# Fitting a nanobody to a YmaF family protein

The surface this nanobody covers, on a YmaF family protein from a Bacillota bacterium, consists of strands and adjoining loops bearing both hydrophobic and charged side chains. However plausible they seem, all structures and binding outcomes here are computed, not measured.

Target: MREKYTKHVHAYGTRVSFVRDHDHLMLGVSGTPRPLSGNDHDHMISGRTTFDAGHFHTYSVSTGPSVRIWHTQHIHYYEGETDVALEHKHSFADNTERAPYDTSPYDTSYD

Starting nanobody: QVQLAETGGGLVQPGGARTLSCAASESIFDFFRLGWYRQAPGKPRELVAEINRIGGASYGDSLKGRFTISRDNAANTVNLQMNNLAPEDTALYYCNAGRIIAYEFHSYWGQGTQVTVSS

Modelled complex:
């Protein structure tokens, strides 16, 4: 089975839940597309939060499938919890920034 | 009842500036993607700008860096500063809020506010 994906990523930025009188930001760029059924895809969102209140947390989640928002542009939903640091964690839920649907000369040639 | 209300449209001379404002209910403002679209007569609606919860913005390709989107969290408004306006910017400008629910993008639109740049 030959799978062709136009490589792309999504920027993301969100604020985690307010816990123990503080929060953090999650900022970054997703991994490249991972295949799902029906020629769809998701991404990994992983990294470290900003350093606030003397610490940071790590996070690693899969997004949901792609969702078209306008013409050829799409986004992904993501949610989860950070890892535990200093005996607590934070929750988060948001959408990625937009990216175009995969189009490439190879995709149009093969599929 | 009304979830998105645009203000700030009107007639402007070429080279002028204008700020559009979109008031959103708290339930929309805090949780939805917010943005501005426009539609000129006889043309398809196009993205102008959008902004996320932490202030990250992106813009449609046709704006030539003349427009700036911002959010005012105290007023629950999303604002579009438009500079160096030209006749091709004449359009009905719509505020939009959208969110993914059950793998589908759901959105709400304002009624629109007209910007007319005299030639």
């Amino acid at each position: 089975m030959r799978e062709k994906y136009t490589k792309h990523v999504h920027a993301y930025g969100t604020r985690v839940s307010f816990v123990r009188d503080h929060d953090h930001l999650m900022l970054g760029v997703s991994g490249t597309p991972r295949p799902l059924s029906g020629n769809d895809h998701d991404h990994m969102i992983s990294g470290r939060t900003t350093f606030d209140a003397g610490h940071f947390h790590t996070y690693s989640v899969s997004t949901g499938p792609s969702v078209r928002i306008w013409h050829t542009q799409h986004i992904h939903y993501y949610e989860g919890e950070t890892d535990v640091a200093l005996e607590h964690k934070h929750s988060f839920a948001d959408n990625t920034e937009r990216a175009p649907y995969d189009t490439s000369p190879y995709d149009t040639s093969y599929d | 009842q009304v979830q998105l209300a645009e203000t700030g449209g009107g007639l402007v001379q070429p080279g002028g500036a204008r700020t559009l404002s979109c008031a959103a209910s708290e339930s929309i403002f805090d949780f939805f993607r917010l943005g501005w679209y426009r539609q000129a007569p006889g043309k398809p609606r196009e993205l102008v700008a959008e902004i996320n919860r932490i202030g990250g913005a992106s813009y449609g390709d046709s704006l030539k860096g003349r427009f700036t989107i911002s959010r005012d969290n105290a007023a629950n408004t999303v604002n579009l500063q438009m500079n160096n306006l030209a006749p091709e910017d004449t359009a009905l400008y719509y505020c939009n809020a959208g969110r993914i629910i059950a793998y589908e993008f759901h959105s709400y639109w304002g009624q629109g506010t007209q910007v007319t740049v005299s030639s």

Numbering is sequential along each chain, not by an antibody scheme. At the start, the binder's CDR1 and CDR2 loops meet target Asp94, Glu97, Arg98 and the strand around Thr14. CDR3 lies over target Val67, Ile69, Ile75 and Tyr77, while the framework rests against target Trp70. Each candidate modifies the running best, initially this starting design.

## Candidate 1

What do p.Ile100Val and p.Ala102Phe, both in CDR3, do to predicted affinity?

Result: It rises sharply, and this becomes the running best. Val100 keeps Ile100's packing on target Val67 and Ile75, gives up His76 and Tyr77, and makes a backbone hydrogen bond to Asn95. Phe102 takes over target Tyr77, where alanine had no steady contact. Aromatic packing may complement the smaller valine, but neither replacement is tested alone.

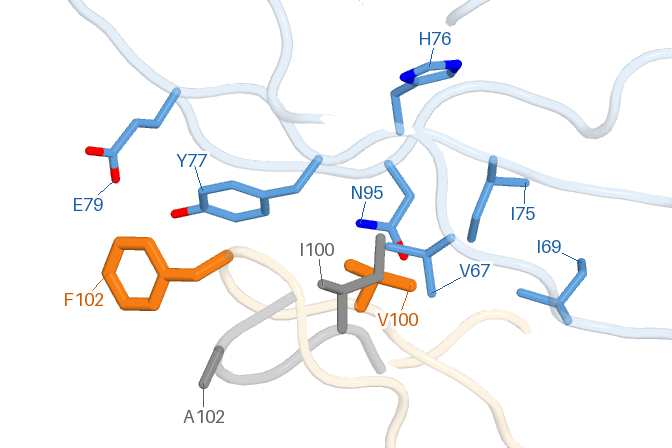
Replacements p.Ile100Val and p.Ala102Phe near target Val67, Ile75, Tyr77 and Asn95, with old side chains gray, new ones orange and target residues blue. In every panel, a dashed line is a polar contact in that particular model; the text follows the consensus of the predictions, so the two can differ.

## Candidate 2

How does p.Arg53His in CDR2 fare alongside p.Phe105Tyr in CDR3?

Result: This is a far poorer predicted binder. His53 hydrogen-bonds to target Asp94 but lacks arginine's salt bridge there and its bond to Thr14, and binder Ile54 leaves target Arg15. Tyr105 extends its packing from target Ile69 to Val67 and Ile75, so broader contact alone guarantees nothing.

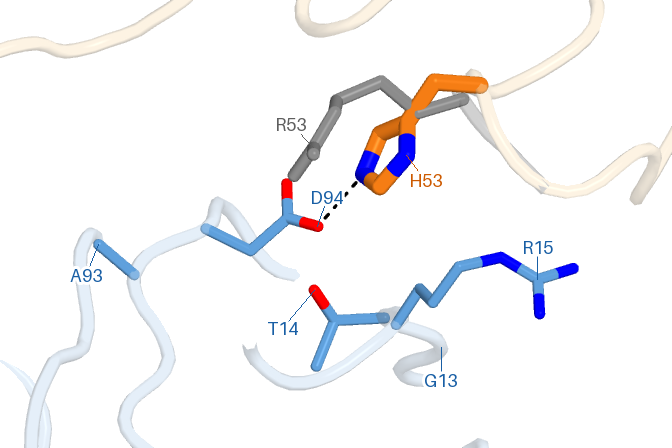
Replacement p.Arg53His near target Thr14 and Asp94.

## Candidate 3

What follows from p.Ile54Thr in CDR2 with p.Tyr103His in CDR3?

Result: Predicted affinity falls steeply. Thr54 still meets target Gly13 and Thr14 but trades Arg15 for Leu27. Either residue at binder position 103 only grazes target Pro65 and Val67, so reduced hydrophobic bulk at 54 is a plausible cause.

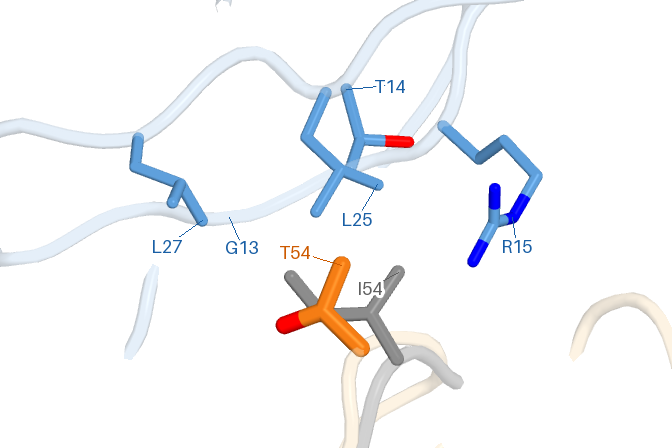
Replacement p.Ile54Thr near target Gly13, Thr14, Arg15 and Leu27.

## Candidate 4

What if those positions take p.Ile54Asn and p.Tyr103Lys?

Result: The predicted binder is much poorer. Polar Asn54 merely brushes target Gly13, giving up isoleucine's packing, while Lys103 stays peripheral. Hydrogen bonds from binder Tyr37 to target Arg98 and binder Arg53 to target Thr14 also disappear, suggesting wider loosening.

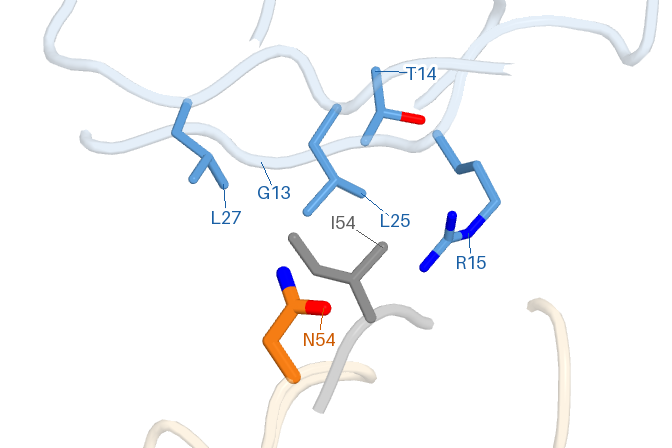
Replacement p.Ile54Asn beside target Gly13, Thr14 and Arg15.

## Candidate 5

How does the design respond to p.Tyr103Leu and p.Phe105Asp?

Result: Predicted affinity falls a long way. No reliable pose emerges, so the new contacts are unknown. Phe105 rests on target Ile69 in the running best, and a carboxylate probably suits that hydrophobic neighbor badly.

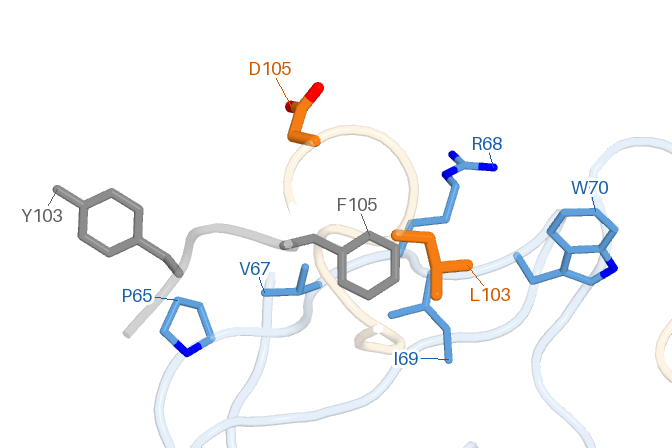
Replacements p.Tyr103Leu and p.Phe105Asp, laid onto the earlier pose, near target Pro65, Val67 and Ile69.

## Candidate 6

What comes of p.Arg33Ile in CDR1 with p.Ile54Glu?

Result: The pair makes a far poorer predicted binder, which cannot be placed with confidence. Isoleucine cannot reproduce Arg33's salt bridge to target Glu97, and glutamate brings charge where Ile54 packs on target Gly13, Thr14 and Arg15. Either could be responsible.

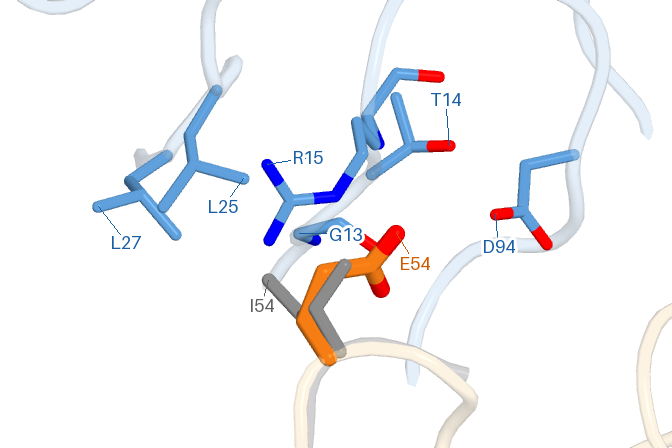
Replacement p.Ile54Glu, laid onto the earlier pose, near target Gly13, Thr14 and Arg15.

## Candidate 7

Where do p.Asn52Ile in CDR2 and p.Phe102Ile take predicted affinity?

Result: It falls greatly, and the pose is uncertain. Ile52 has no polar group to replace asparagine's hydrogen bond to target Glu97, and Ile102 has no ring to offer target Tyr77. Both losses may matter.

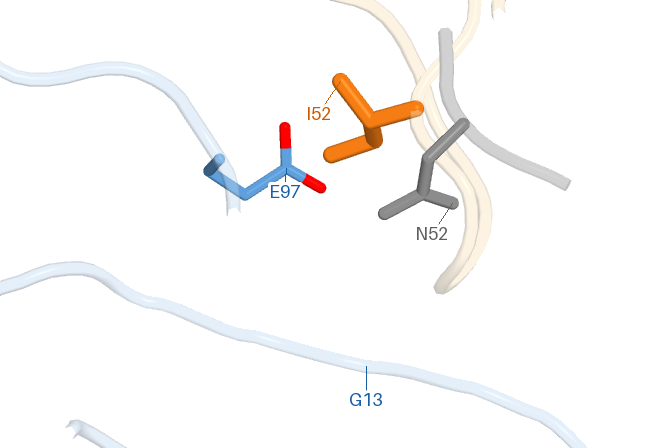
Replacement p.Asn52Ile near target Gly13 and Glu97.

## Candidate 8

What is the effect of p.Arg33Phe with p.Val100Lys?

Result: This is a much poorer predicted binder, with no dependable pose. Phe33 cannot form the salt bridge to target Glu97. Lys100 would also bring charge against target Val67 and Ile75, where shedding water is probably costly.

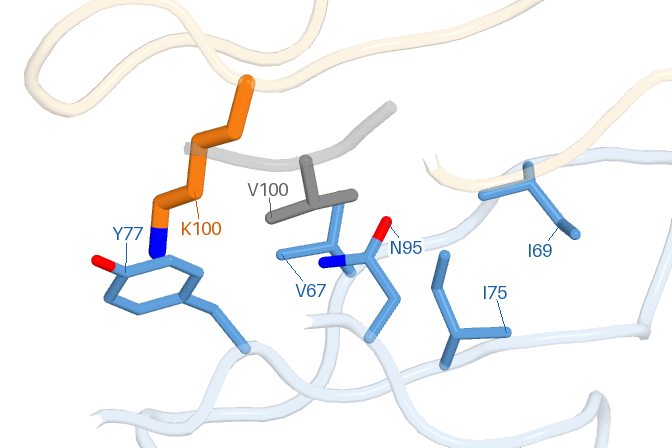
Replacement p.Val100Lys, laid onto the earlier pose, near target Val67, Ile75 and Asn95.

## Candidate 9

How do p.Ile54Tyr and p.Phe105Ile compare with the running best?

Result: Predicted affinity falls markedly. Tyr54 keeps target Gly13 and Thr14 but hydrogen-bonds to the Arg15 backbone instead of packing there. Ile105 meets target Val67 rather than Ile69, and binder Trp109 leaves target Trp70. The altered shapes may disturb packing in both regions.

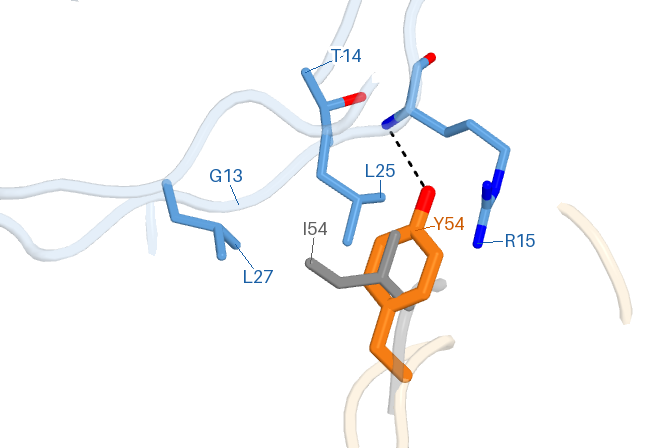
Replacement p.Ile54Tyr beside target Gly13, Thr14 and Arg15.

## Candidate 10

What happens with two leucines, p.Arg53Leu and p.Phe102Leu?

Result: They give a far poorer predicted binder. Leu53 loses the bond to target Thr14 and the salt bridge to Asp94, while Leu102 scarcely reaches target Tyr77. Leucine apparently replaces neither polar bonding nor a broad ring.

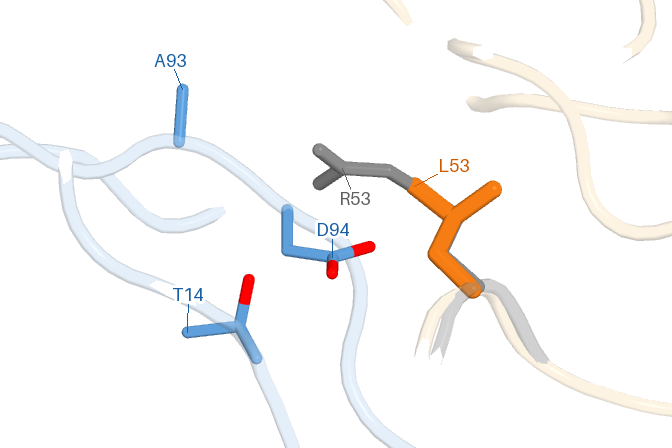
Replacement p.Arg53Leu near target Thr14, Ala93 and Asp94.

## Candidate 11

What does p.Arg53Thr do together with p.Gly98Lys in CDR3?

Result: Predicted affinity rises, and both replacements enter the running best. Thr53 gives up the salt bridge and the bond to target Thr14, but packs against and hydrogen-bonds to target Asp94. Lys98, unlike glycine, reaches target Ile69, probably using its hydrocarbon stem, and binder Phe105 adds target Val67. The added packing may outweigh the losses.

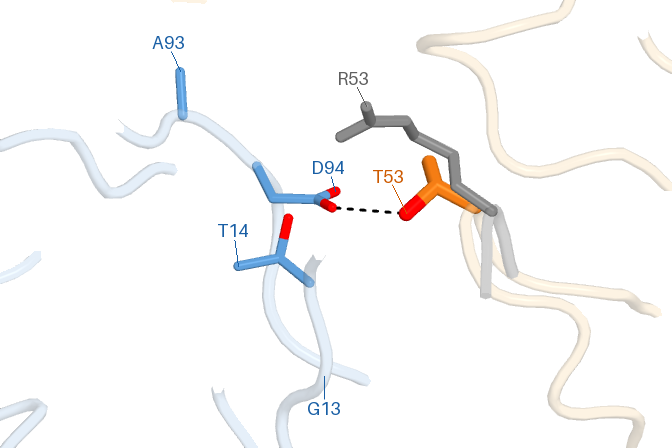
Replacement p.Arg53Thr near target Thr14 and Asp94.

## Candidate 12

How does the reversal p.Thr53Arg fare with p.Ser58Glu in CDR2?

Result: Predicted affinity is about unchanged, and the running best stays. Arg53 regains its salt bridge to target Asp94 and bonds to the Ala93 backbone. Glu58, replacing an unengaged serine, pairs with target Arg98 but approaches target Glu97, while binder Arg33 nears target Arg98. Repulsion may cancel the new attractions.

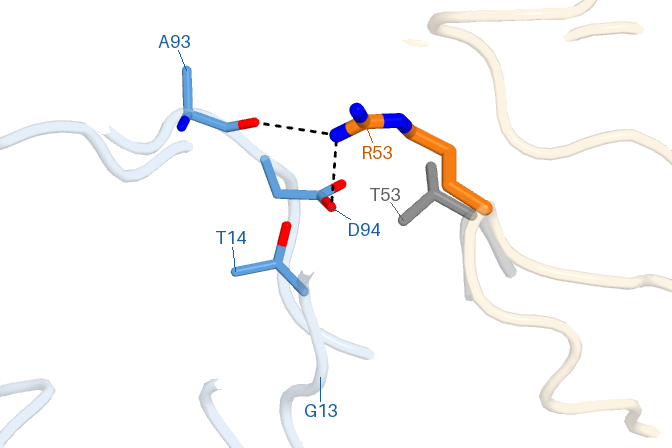
Replacement p.Thr53Arg near target Ala93 and Asp94.

## Candidate 13

What is the combined effect of p.Thr53Arg, p.Gly56Leu, p.Phe102Asn and p.Phe105Leu?

Result: Predicted affinity holds roughly level, so none is kept. Arg53 bonds to target Thr14 and Asp94, Leu56 in CDR2 adds packing on target Glu97, and binder Asn52 gains a bond to the target Gly13 backbone. However, Asn102 only skims target Tyr77, and Leu105 keeps target Ile69 but loses Val67. Gains and losses seem to balance.

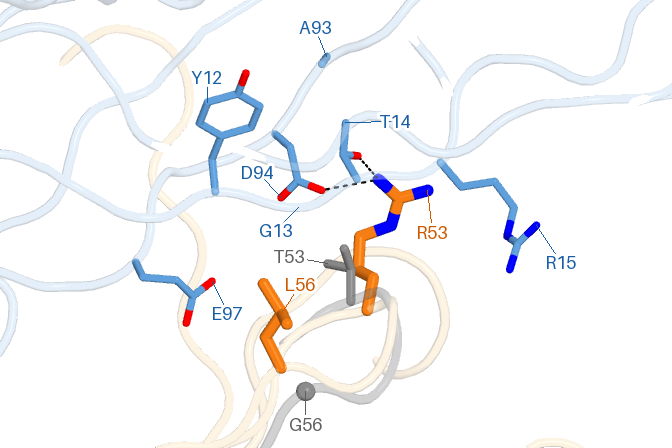
Replacements p.Thr53Arg and p.Gly56Leu near target Thr14, Asp94 and Glu97.

## Candidate 14

What about p.Thr53Arg, p.Gly56Leu and p.Phe105Leu with p.Ser107Asp in CDR3?

Result: This is a better predicted binder and becomes the running best. Arg53 engages target Thr14, Ala93 and Asp94, Leu56 covers target Glu97, and Leu105 holds target Ile69. Binder Ile54 also reaches target Leu25. Position 107 makes no steady contact before or after, so retaining Phe102 probably explains the difference from candidate 13, although Asp107 could act indirectly.

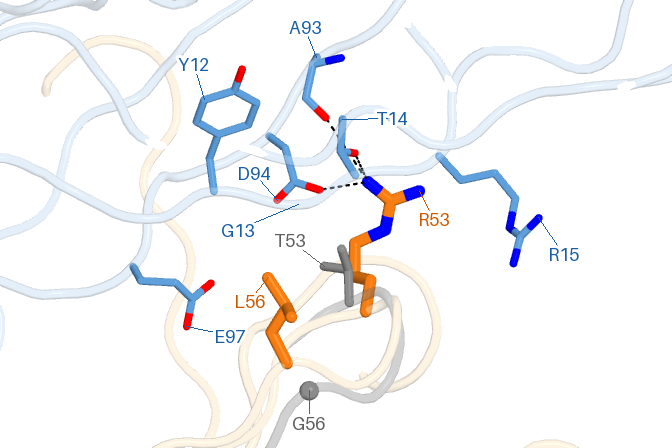
Replacements p.Thr53Arg and p.Gly56Leu beside target Thr14, Ala93, Asp94 and Glu97.

## Candidate 15

What follows from p.Arg53Gly with p.Ile101Ser in CDR3?

Result: Predicted affinity falls. Glycine forfeits arginine's bonds to target Thr14, Ala93 and Asp94, and binder Ile54 leaves target Leu25. Position 101 hardly touches target Tyr77 either way, making position 53 the likelier cause.

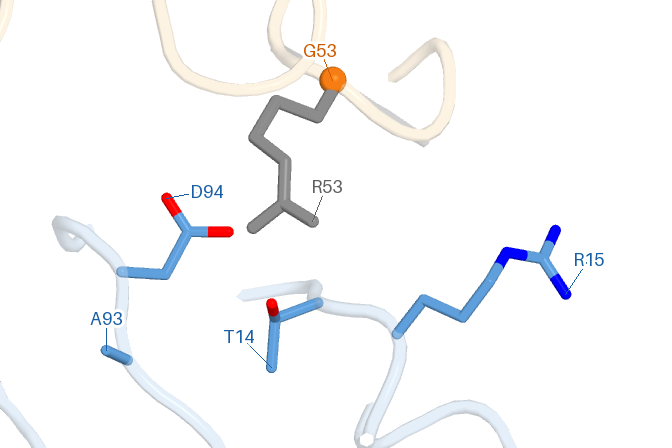
Replacement p.Arg53Gly near target Thr14, Ala93 and Asp94.

## Candidate 16

How do p.Asn52Ser, p.Arg53His, p.Tyr103Asp and p.Leu105Ile fare together?

Result: They make a poorer predicted binder. Ser52 keeps the bond to target Glu97 but loses Gly13, and His53 retains only a hydrogen bond to target Asp94. Binder Ile54 loses target Arg15 and Leu25. New packing by Asp103 on target Pro65 and Ile105 on target Val67 apparently cannot compensate.

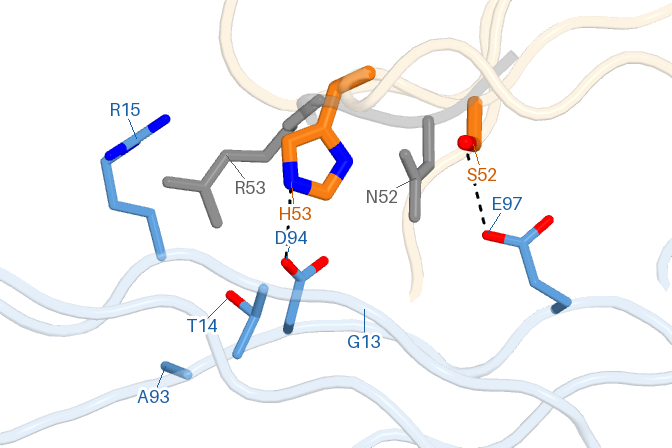
Replacements p.Arg53His and p.Asn52Ser near target Gly13, Asp94 and Glu97.

## Candidate 17

What does pairing p.Arg53Gly with p.Ile54Thr do?

Result: Predicted affinity falls. Gly53 has no steady contact, and Thr54 keeps only target Thr14, losing Gly13, Arg15 and Leu25. Binder Phe31 now meets target Asp94 and Asn95, but seemingly cannot substitute for the larger CDR2 side chains.

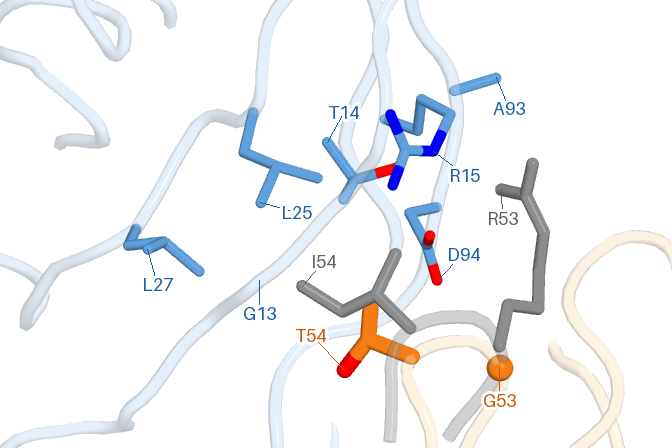
Replacements p.Ile54Thr and p.Arg53Gly near target Thr14, Arg15, Leu25 and Asp94.

## What the predictions favor

Candidate 14 is the overall best, a far better predicted binder than the start, with a confidently modelled interface. It carries p.Gly56Leu, p.Gly98Lys, p.Ile100Val, p.Ala102Phe, p.Phe105Leu and p.Ser107Asp.

Final nanobody: QVQLAETGGGLVQPGGARTLSCAASESIFDFFRLGWYRQAPGKPRELVAEINRIGLASYGDSLKGRFTISRDNAANTVNLQMNNLAPEDTALYYCNAKRVIFYELHDYWGQGTQVTVSS

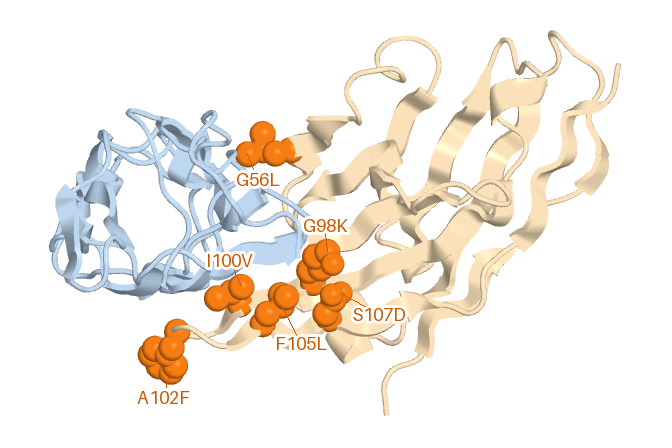
The final complex, with the target pale blue, the binder pale orange and side chains that differ from the start as orange spheres.

Because replacements always come in groups, individual preferences are inferences. On the target's polar side, the predictions favor binder Arg33 and Asn52 bonding to target Glu97, with Leu56 packed alongside and binder Glu50 paired with target Arg98. Position 53 suits arginine, or threonine in the company of Lys98, facing target Asp94. Position 54 suits isoleucine against the strand around target Thr14.

On the hydrophobic side, they favor compact Val100 on target Val67 and Ile75, aromatic Phe102 on target Tyr77, and Lys98 plus leucine or phenylalanine at 105 on target Ile69. Framework Tyr37, Arg45 and Trp109 surround target Trp70.

The predictions argue against charge at binder positions 100 and 105, hydrophobic replacements at 33 and 52, glycine, leucine or histidine at 53, polar or aromatic replacements at 54, and losing the ring at 102.